The binder covered a surface of the DUF7587 domain-containing protein from Phytophthora where a helix bearing aromatic and charged side chains lay beside several loops. It was a 68-residue minibinder that met this surface mainly with two helices. All structures described here were computed, and every gain, loss or lack of change in binding is likewise an estimate, not a measurement.

Target sequence: MPSTTSNLVAQFECTEDQVPERLYRVRYSGNQSLKARVKPAFKSEGDFKQAVEQHLTWCSCERTPFVSLFANKDHAGTWAQRLLEHGYHDVVLLEVDASRLGSLFCVRDLVNRQGVHTTLSERMYEDEFLVLRKIPRRSVLDKTVVSLDSVTEEETASYHSSDSEATRDGDTELSRSFCALHVDGHP

Starting binder sequence: MSKKEKAEKEIQELLKASGLDKEFEVALTEKDGKVSLVSVSFVDGKDDEEIIRMMKAKIFEFLDFFNK

In the starting model, the binder's first helix lay against target Trp58, Thr119 and Leu120, while its second ran along target Trp79, Arg82 and His86. Each design was compared with the parent sequence, the best one found up to that point.

Introducing K46R into a binder loop was predicted to leave binding about the same. Lys46 had no stable partner, and the arginine only grazed target Ser162, Ser164, Leu174 and Phe178, although the binder's pose shifted. The parent sequence was kept.

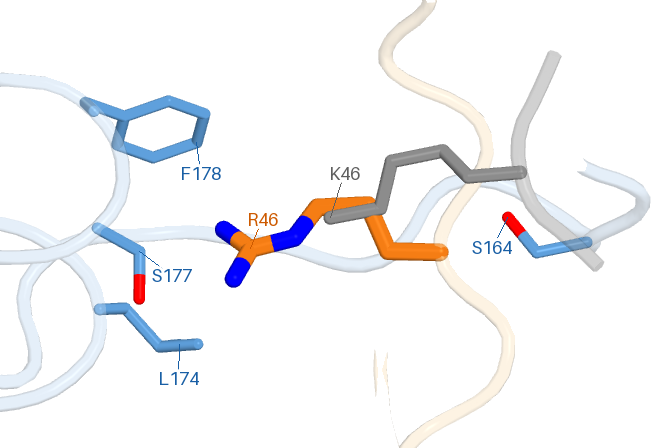
K46R with target Ser164, Leu174, Ser177 and Phe178; close-ups show the old side chain in gray, the new in orange and target residues in blue. The close-ups each come from a single predicted structure, whose polar contacts are dashed; the text counts only contacts that most of the models share.

F42A with R53E made the binder a far worse partner by prediction, and the pair was discarded. Phe42, on a binder strand, had rested on target Phe178. Arg53, in the second helix, had hydrogen bonded to the backbone of target His86. The variant could not be placed reliably, so the lost aromatic ring and the reversed charge both remained possible causes.

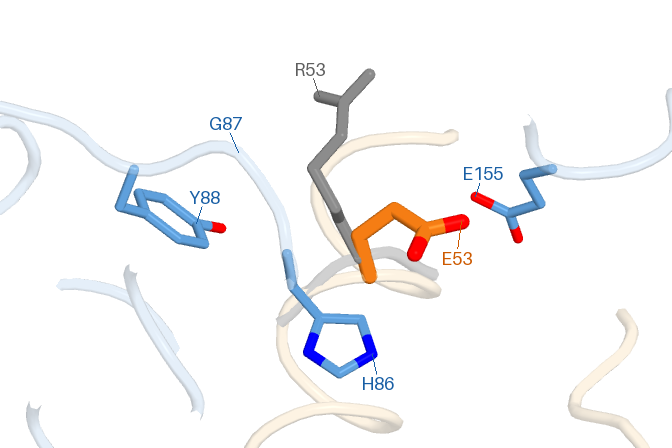
R53E, with the variant superimposed on the earlier pose, near target His86, Gly87, Tyr88 and Glu155.

For L15I, in the first helix, computed binding fell sharply. Both side chains lay against target Trp58, and binder Ser18 moved its hydrogen bond from the backbone of that residue to target Cys59. These contacts did not explain the loss, though isoleucine branches next to the backbone and may have fitted the helix less well. Leu15 stayed.

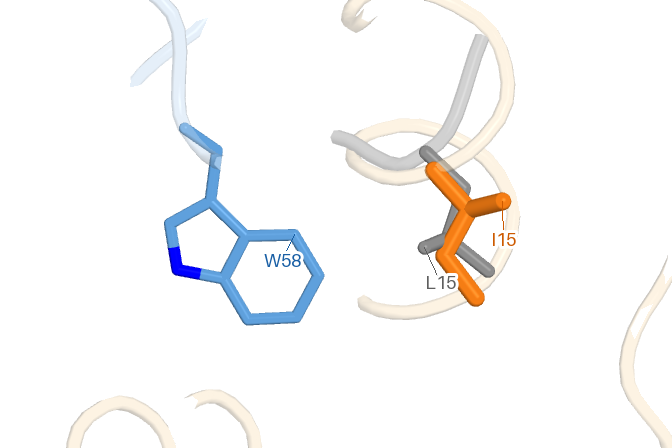
L15I beside target Trp58.

The variant carrying D48N and E61H had improved predicted binding and became the parent sequence. Binder loop position 48 had no lasting target contact in either form. In the second helix, Glu61 had leaned on target Trp79, whereas His61 also touched and hydrogen bonded to target Thr78. A largely uncharged ring plausibly suited the tryptophan better than a carboxylate, but the mutations were not tested separately.

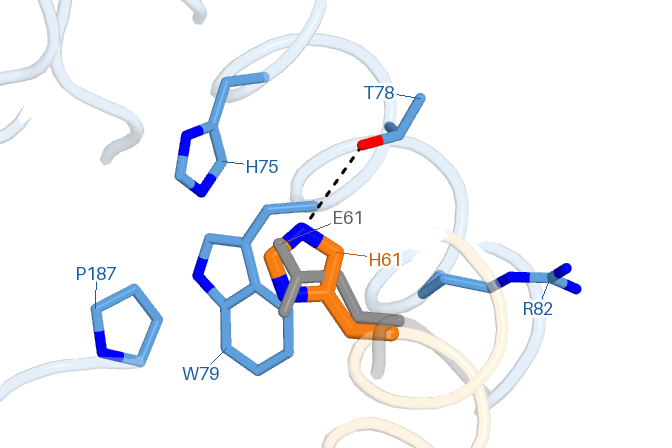
E61H among target His75, Thr78, Trp79, Arg82 and Pro187.

R53A was expected to leave binding essentially unchanged and was not adopted. Alanine gave up the arginine's hydrogen bond to the target His86 backbone and only brushed His86 and Tyr88. Binder Glu50 and Met54 also lost hydrogen bonds to target Tyr88. Removing the arginine therefore seemed insufficient to explain the earlier result with F42A and R53E.

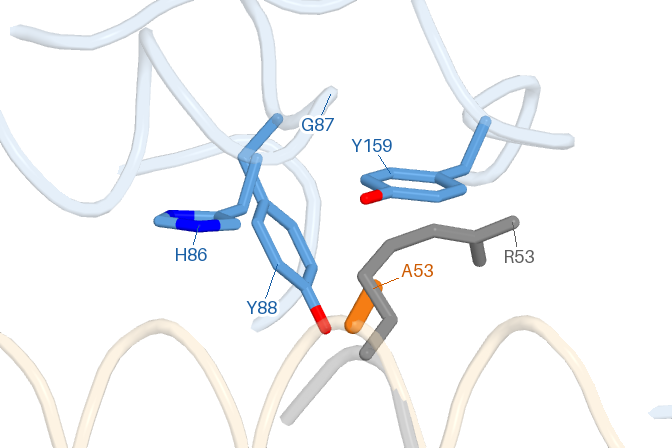
R53A near target His86, Gly87, Tyr88 and Tyr159.

When F65M was introduced near the end of the second helix, predicted binding improved, giving a new parent sequence. Methionine lay against target His75, Arg123 and Met124, just as phenylalanine had, though without the backbone hydrogen bond to Arg123. Binder Leu14 now reached target Met124, and binder His61 bonded to the target His75 backbone. The flexible side chain may have let its neighbors settle more closely.

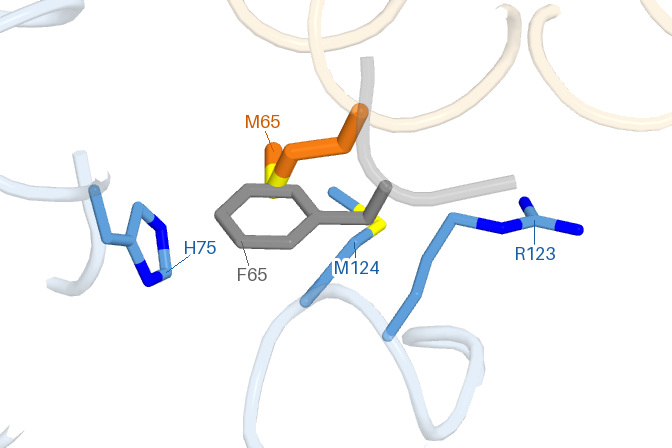
F65M against target His75, Arg123 and Met124.

Together, A17L and E50Y made the modelled binding much weaker, and neither was kept. In the first helix, Leu17 touched target Thr119 as alanine had. In the second, Tyr50 lost the glutamate's hydrogen bond to target His182 and scarcely met target Tyr88 and Glu165. Binder Ser18 and Leu20 also lost contacts with target Cys59. Either crowding at position 17 or the missing polar contact could have been responsible.

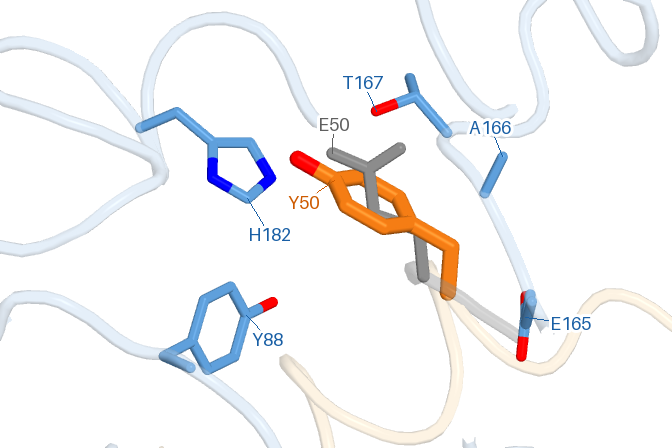
E50Y near target Tyr88, Glu165, Ala166, Thr167 and His182.

The prediction for L14I was a steep drop in binding, so leucine remained. From the first helix, Leu14 had touched target Trp58, Thr119, Leu120 and Met124. Isoleucine no longer reached Met124, and binder Lys58 lost its hydrogen bond to the target Trp58 backbone. As at position 15, branching close to the backbone may have mattered, since size and hydrophobicity hardly changed.

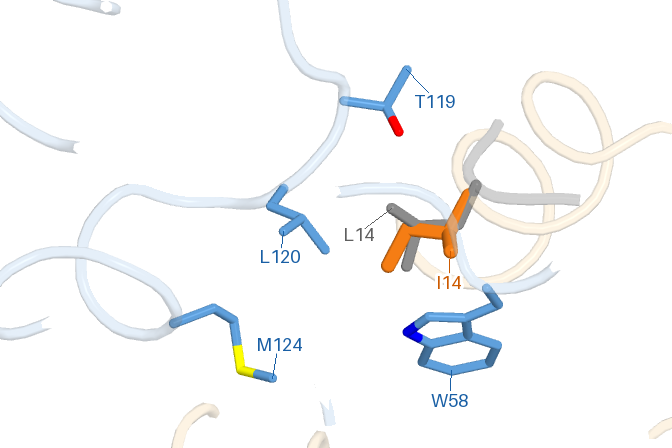
L14I among target Trp58, Thr119, Leu120 and Met124.

In predicted binding, the I11L variant was level with the parent sequence, which was retained. Ile11, in the first helix, had only skimmed target Trp58. Leucine made fuller contact, but binder Ile59 lost its own contact with that tryptophan, so the gain may simply have been offset.

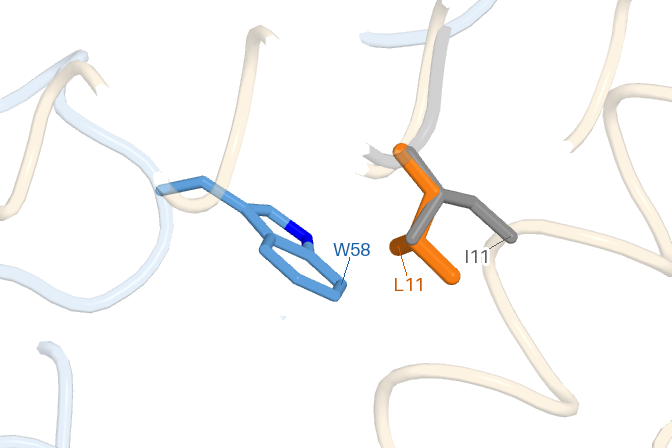
I11L beside target Trp58.

A57I with F60E, both in the second helix, was expected to make little difference and was set aside. Ile57 kept alanine's contacts with target Trp79 and His86 and added Arg82, Leu83 and Tyr88. Where Phe60 had rested on target Arg82 and His86, glutamate formed a salt bridge with the former and a hydrogen bond with the latter. It also approached the like charge of target Glu85, which may have tempered any benefit.

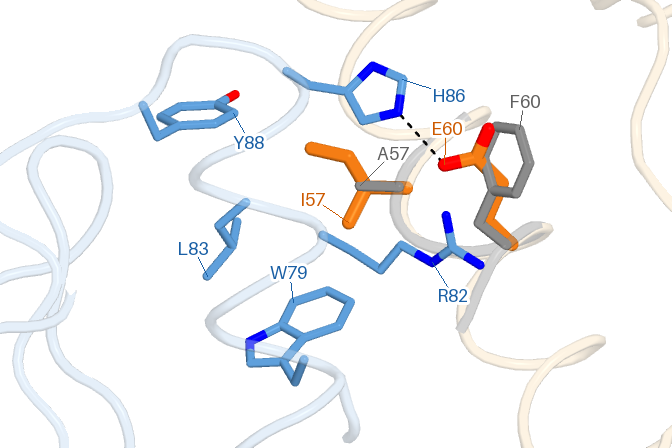
A57I and F60E with target Trp79, Arg82, Leu83, His86 and Tyr88.

With F60D and H61Y introduced, predicted binding improved, and this design became the parent sequence. Binder Asp60 made the same kinds of contact as Glu60 had, including the approach to target Glu85. Binder Tyr61 gave up histidine's hydrogen bonds but spread from target Thr78 and Trp79 to Met124, His186 and Pro187. The larger ring offered a plausible explanation, although neither mutation was isolated.

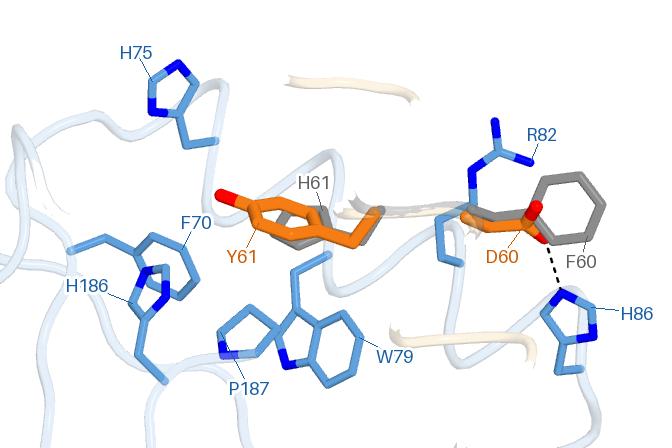
H61Y and F60D with target Phe70, His75, Trp79, Arg82, His86, His186 and Pro187.

S18A with D60S made the binder neither better nor worse by prediction, and the parent sequence stood. Binder Ala18 lost the serine's hydrogen bond to the target Cys59 backbone and barely met that loop. Binder Ser60 still touched target Arg82 and bonded to His86, shedding both the salt bridge and the repulsion from Glu85. These may have roughly cancelled, and neither the serine at 18 nor the charge at 60 appeared essential.

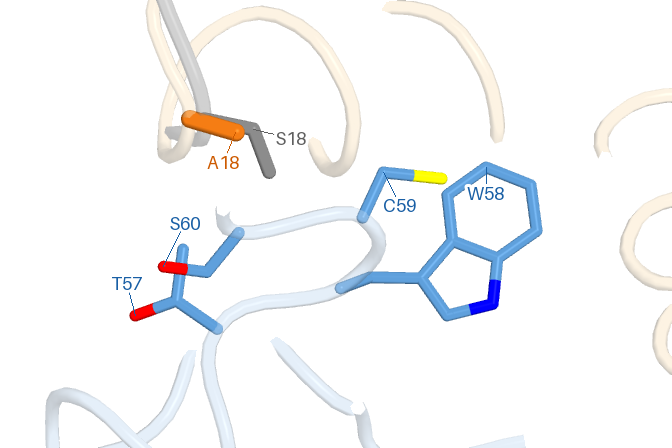
S18A, with the old binder superimposed on the new pose, near target Thr57, Trp58, Cys59 and Ser60.

For L14F with K68V, computed binding was flat, and neither was carried forward. Binder Phe14 kept the contacts with target Trp58, Thr119 and Leu120 and reached Met124, which leucine did not touch in this parent sequence. At the binder's end, Val68 lost the lysine's hydrogen bond to target His75. Position 14 thus seemed to tolerate extra bulk better than the branching of isoleucine.

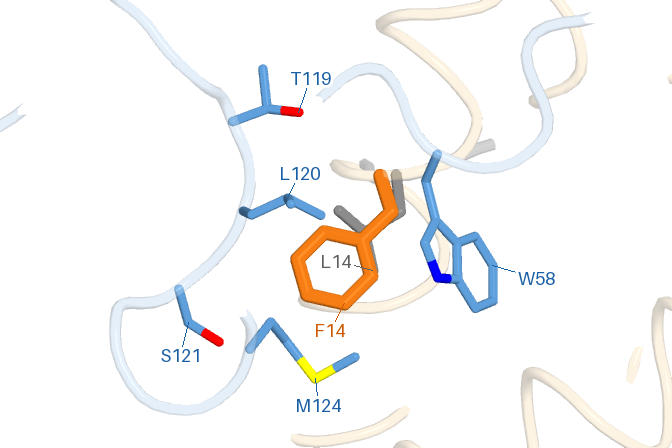
L14F among target Trp58, Thr119, Leu120, Ser121 and Met124.

The K58R variant was about unchanged in modelled binding, so lysine stayed. From the second helix, Lys58 had lain along target Trp58, Cys59 and Trp79 and hydrogen bonded to the backbones of Trp58 and Pro187. Arginine kept Cys59 and Trp79, touched Pro187 and bonded to the target Leu181 backbone instead. Either side chain apparently supplied a nonpolar stem with a hydrogen-bond donor at its tip.

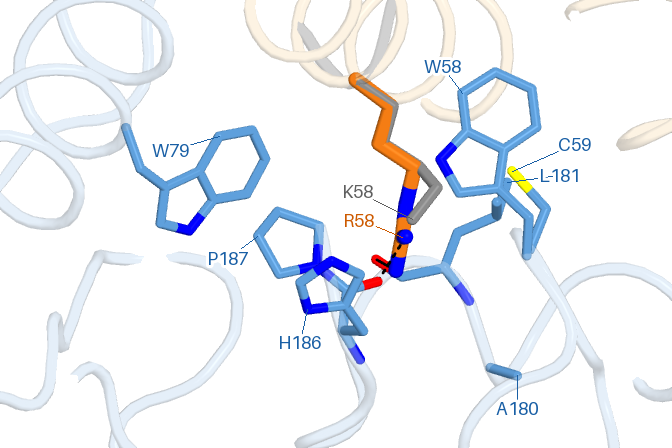
K58R, with the old binder superimposed on the new pose, among target Trp58, Cys59, Trp79, Ala180, Leu181, His186 and Pro187.

R53M with F62A was expected to leave binding much as it was and was not adopted. Binder Met53 lay on target Gly87 and Tyr88 without arginine's hydrogen bond to His86, again suggesting that this bond was dispensable. Further along the helix, Ala62 still touched target Met124, so the phenylalanine ring appeared to add little.

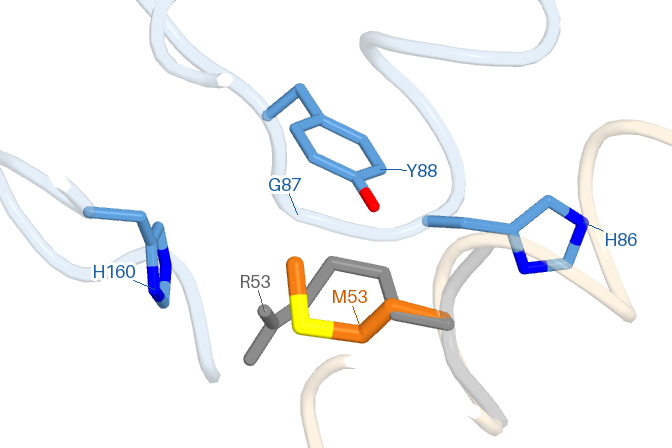
R53M, with the old binder superimposed on the new pose, near target His86, Gly87, Tyr88 and His160.

Introducing A57W weakened predicted binding, and alanine was retained. Tryptophan added target Leu83, Tyr88 and Pro187 to the contacts with Trp79 and His86. Across the interface, however, binder Ile11 lost target Trp58, and binder Ser18 switched its hydrogen bond from target Cys59 to Trp58. A site that had accepted isoleucine alongside F60E may have been too tight for the large indole ring.

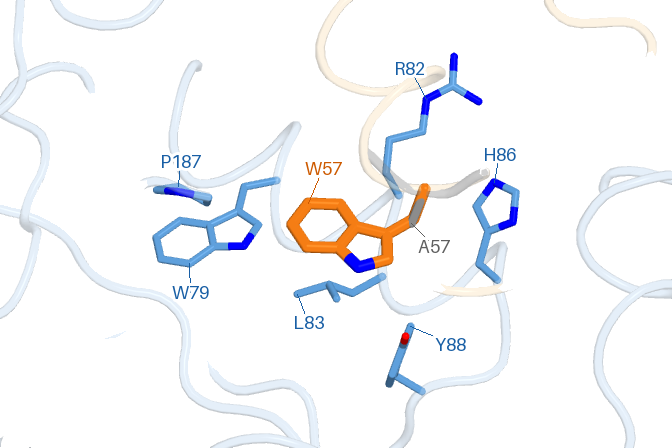
A57W, with the old binder superimposed on the new pose, among target Trp79, Arg82, Leu83, His86, Tyr88 and Pro187.

The best design overall carried D48N, F60D, E61Y (by way of histidine) and F65M. It was predicted to bind far better than the starting sequence, and its interface was modelled with confidence.

Final binder sequence: MSKKEKAEKEIQELLKASGLDKEFEVALTEKDGKVSLVSVSFVDGKDNEEIIRMMKAKIDYFLDMFNK

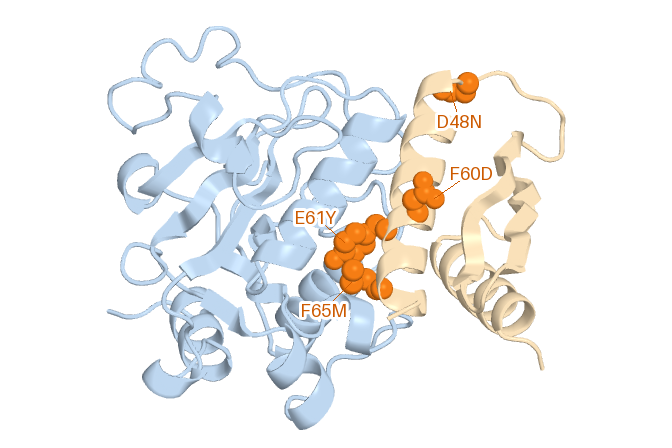
The final complex, with the target in pale blue, the binder in pale orange and side chains that differ from the start as orange spheres.

The predictions favored a binder that covered both of the target's exposed tryptophans. On the first helix, leucines at 14 and 15 suited target Trp58, with phenylalanine also tolerated at 14. On the second, the preferred arrangement around target Trp79 was a small residue at 57, lysine or arginine at 58, and tyrosine at 61, accompanied by a short polar residue at 60 facing target Arg82 and His86. Flexible methionine at 65 was favored over phenylalanine against target His75, Arg123 and Met124. Binder Met54 sat against target Trp79 and Tyr88, and binder Glu10 and Asp64 formed salt bridges with target Arg123 and Arg82, though these three were never varied.

The changes to avoid were isoleucine at binder position 14 or 15, tryptophan at 57, and the pairs F42A with R53E and A17L with E50Y. Positions 11, 18, 46 and 62 tolerated the replacements tried, as 53 did alanine and methionine. For this target, the models favored side chains whose shape fitted the surface, and added contacts alone did not ensure better predicted binding.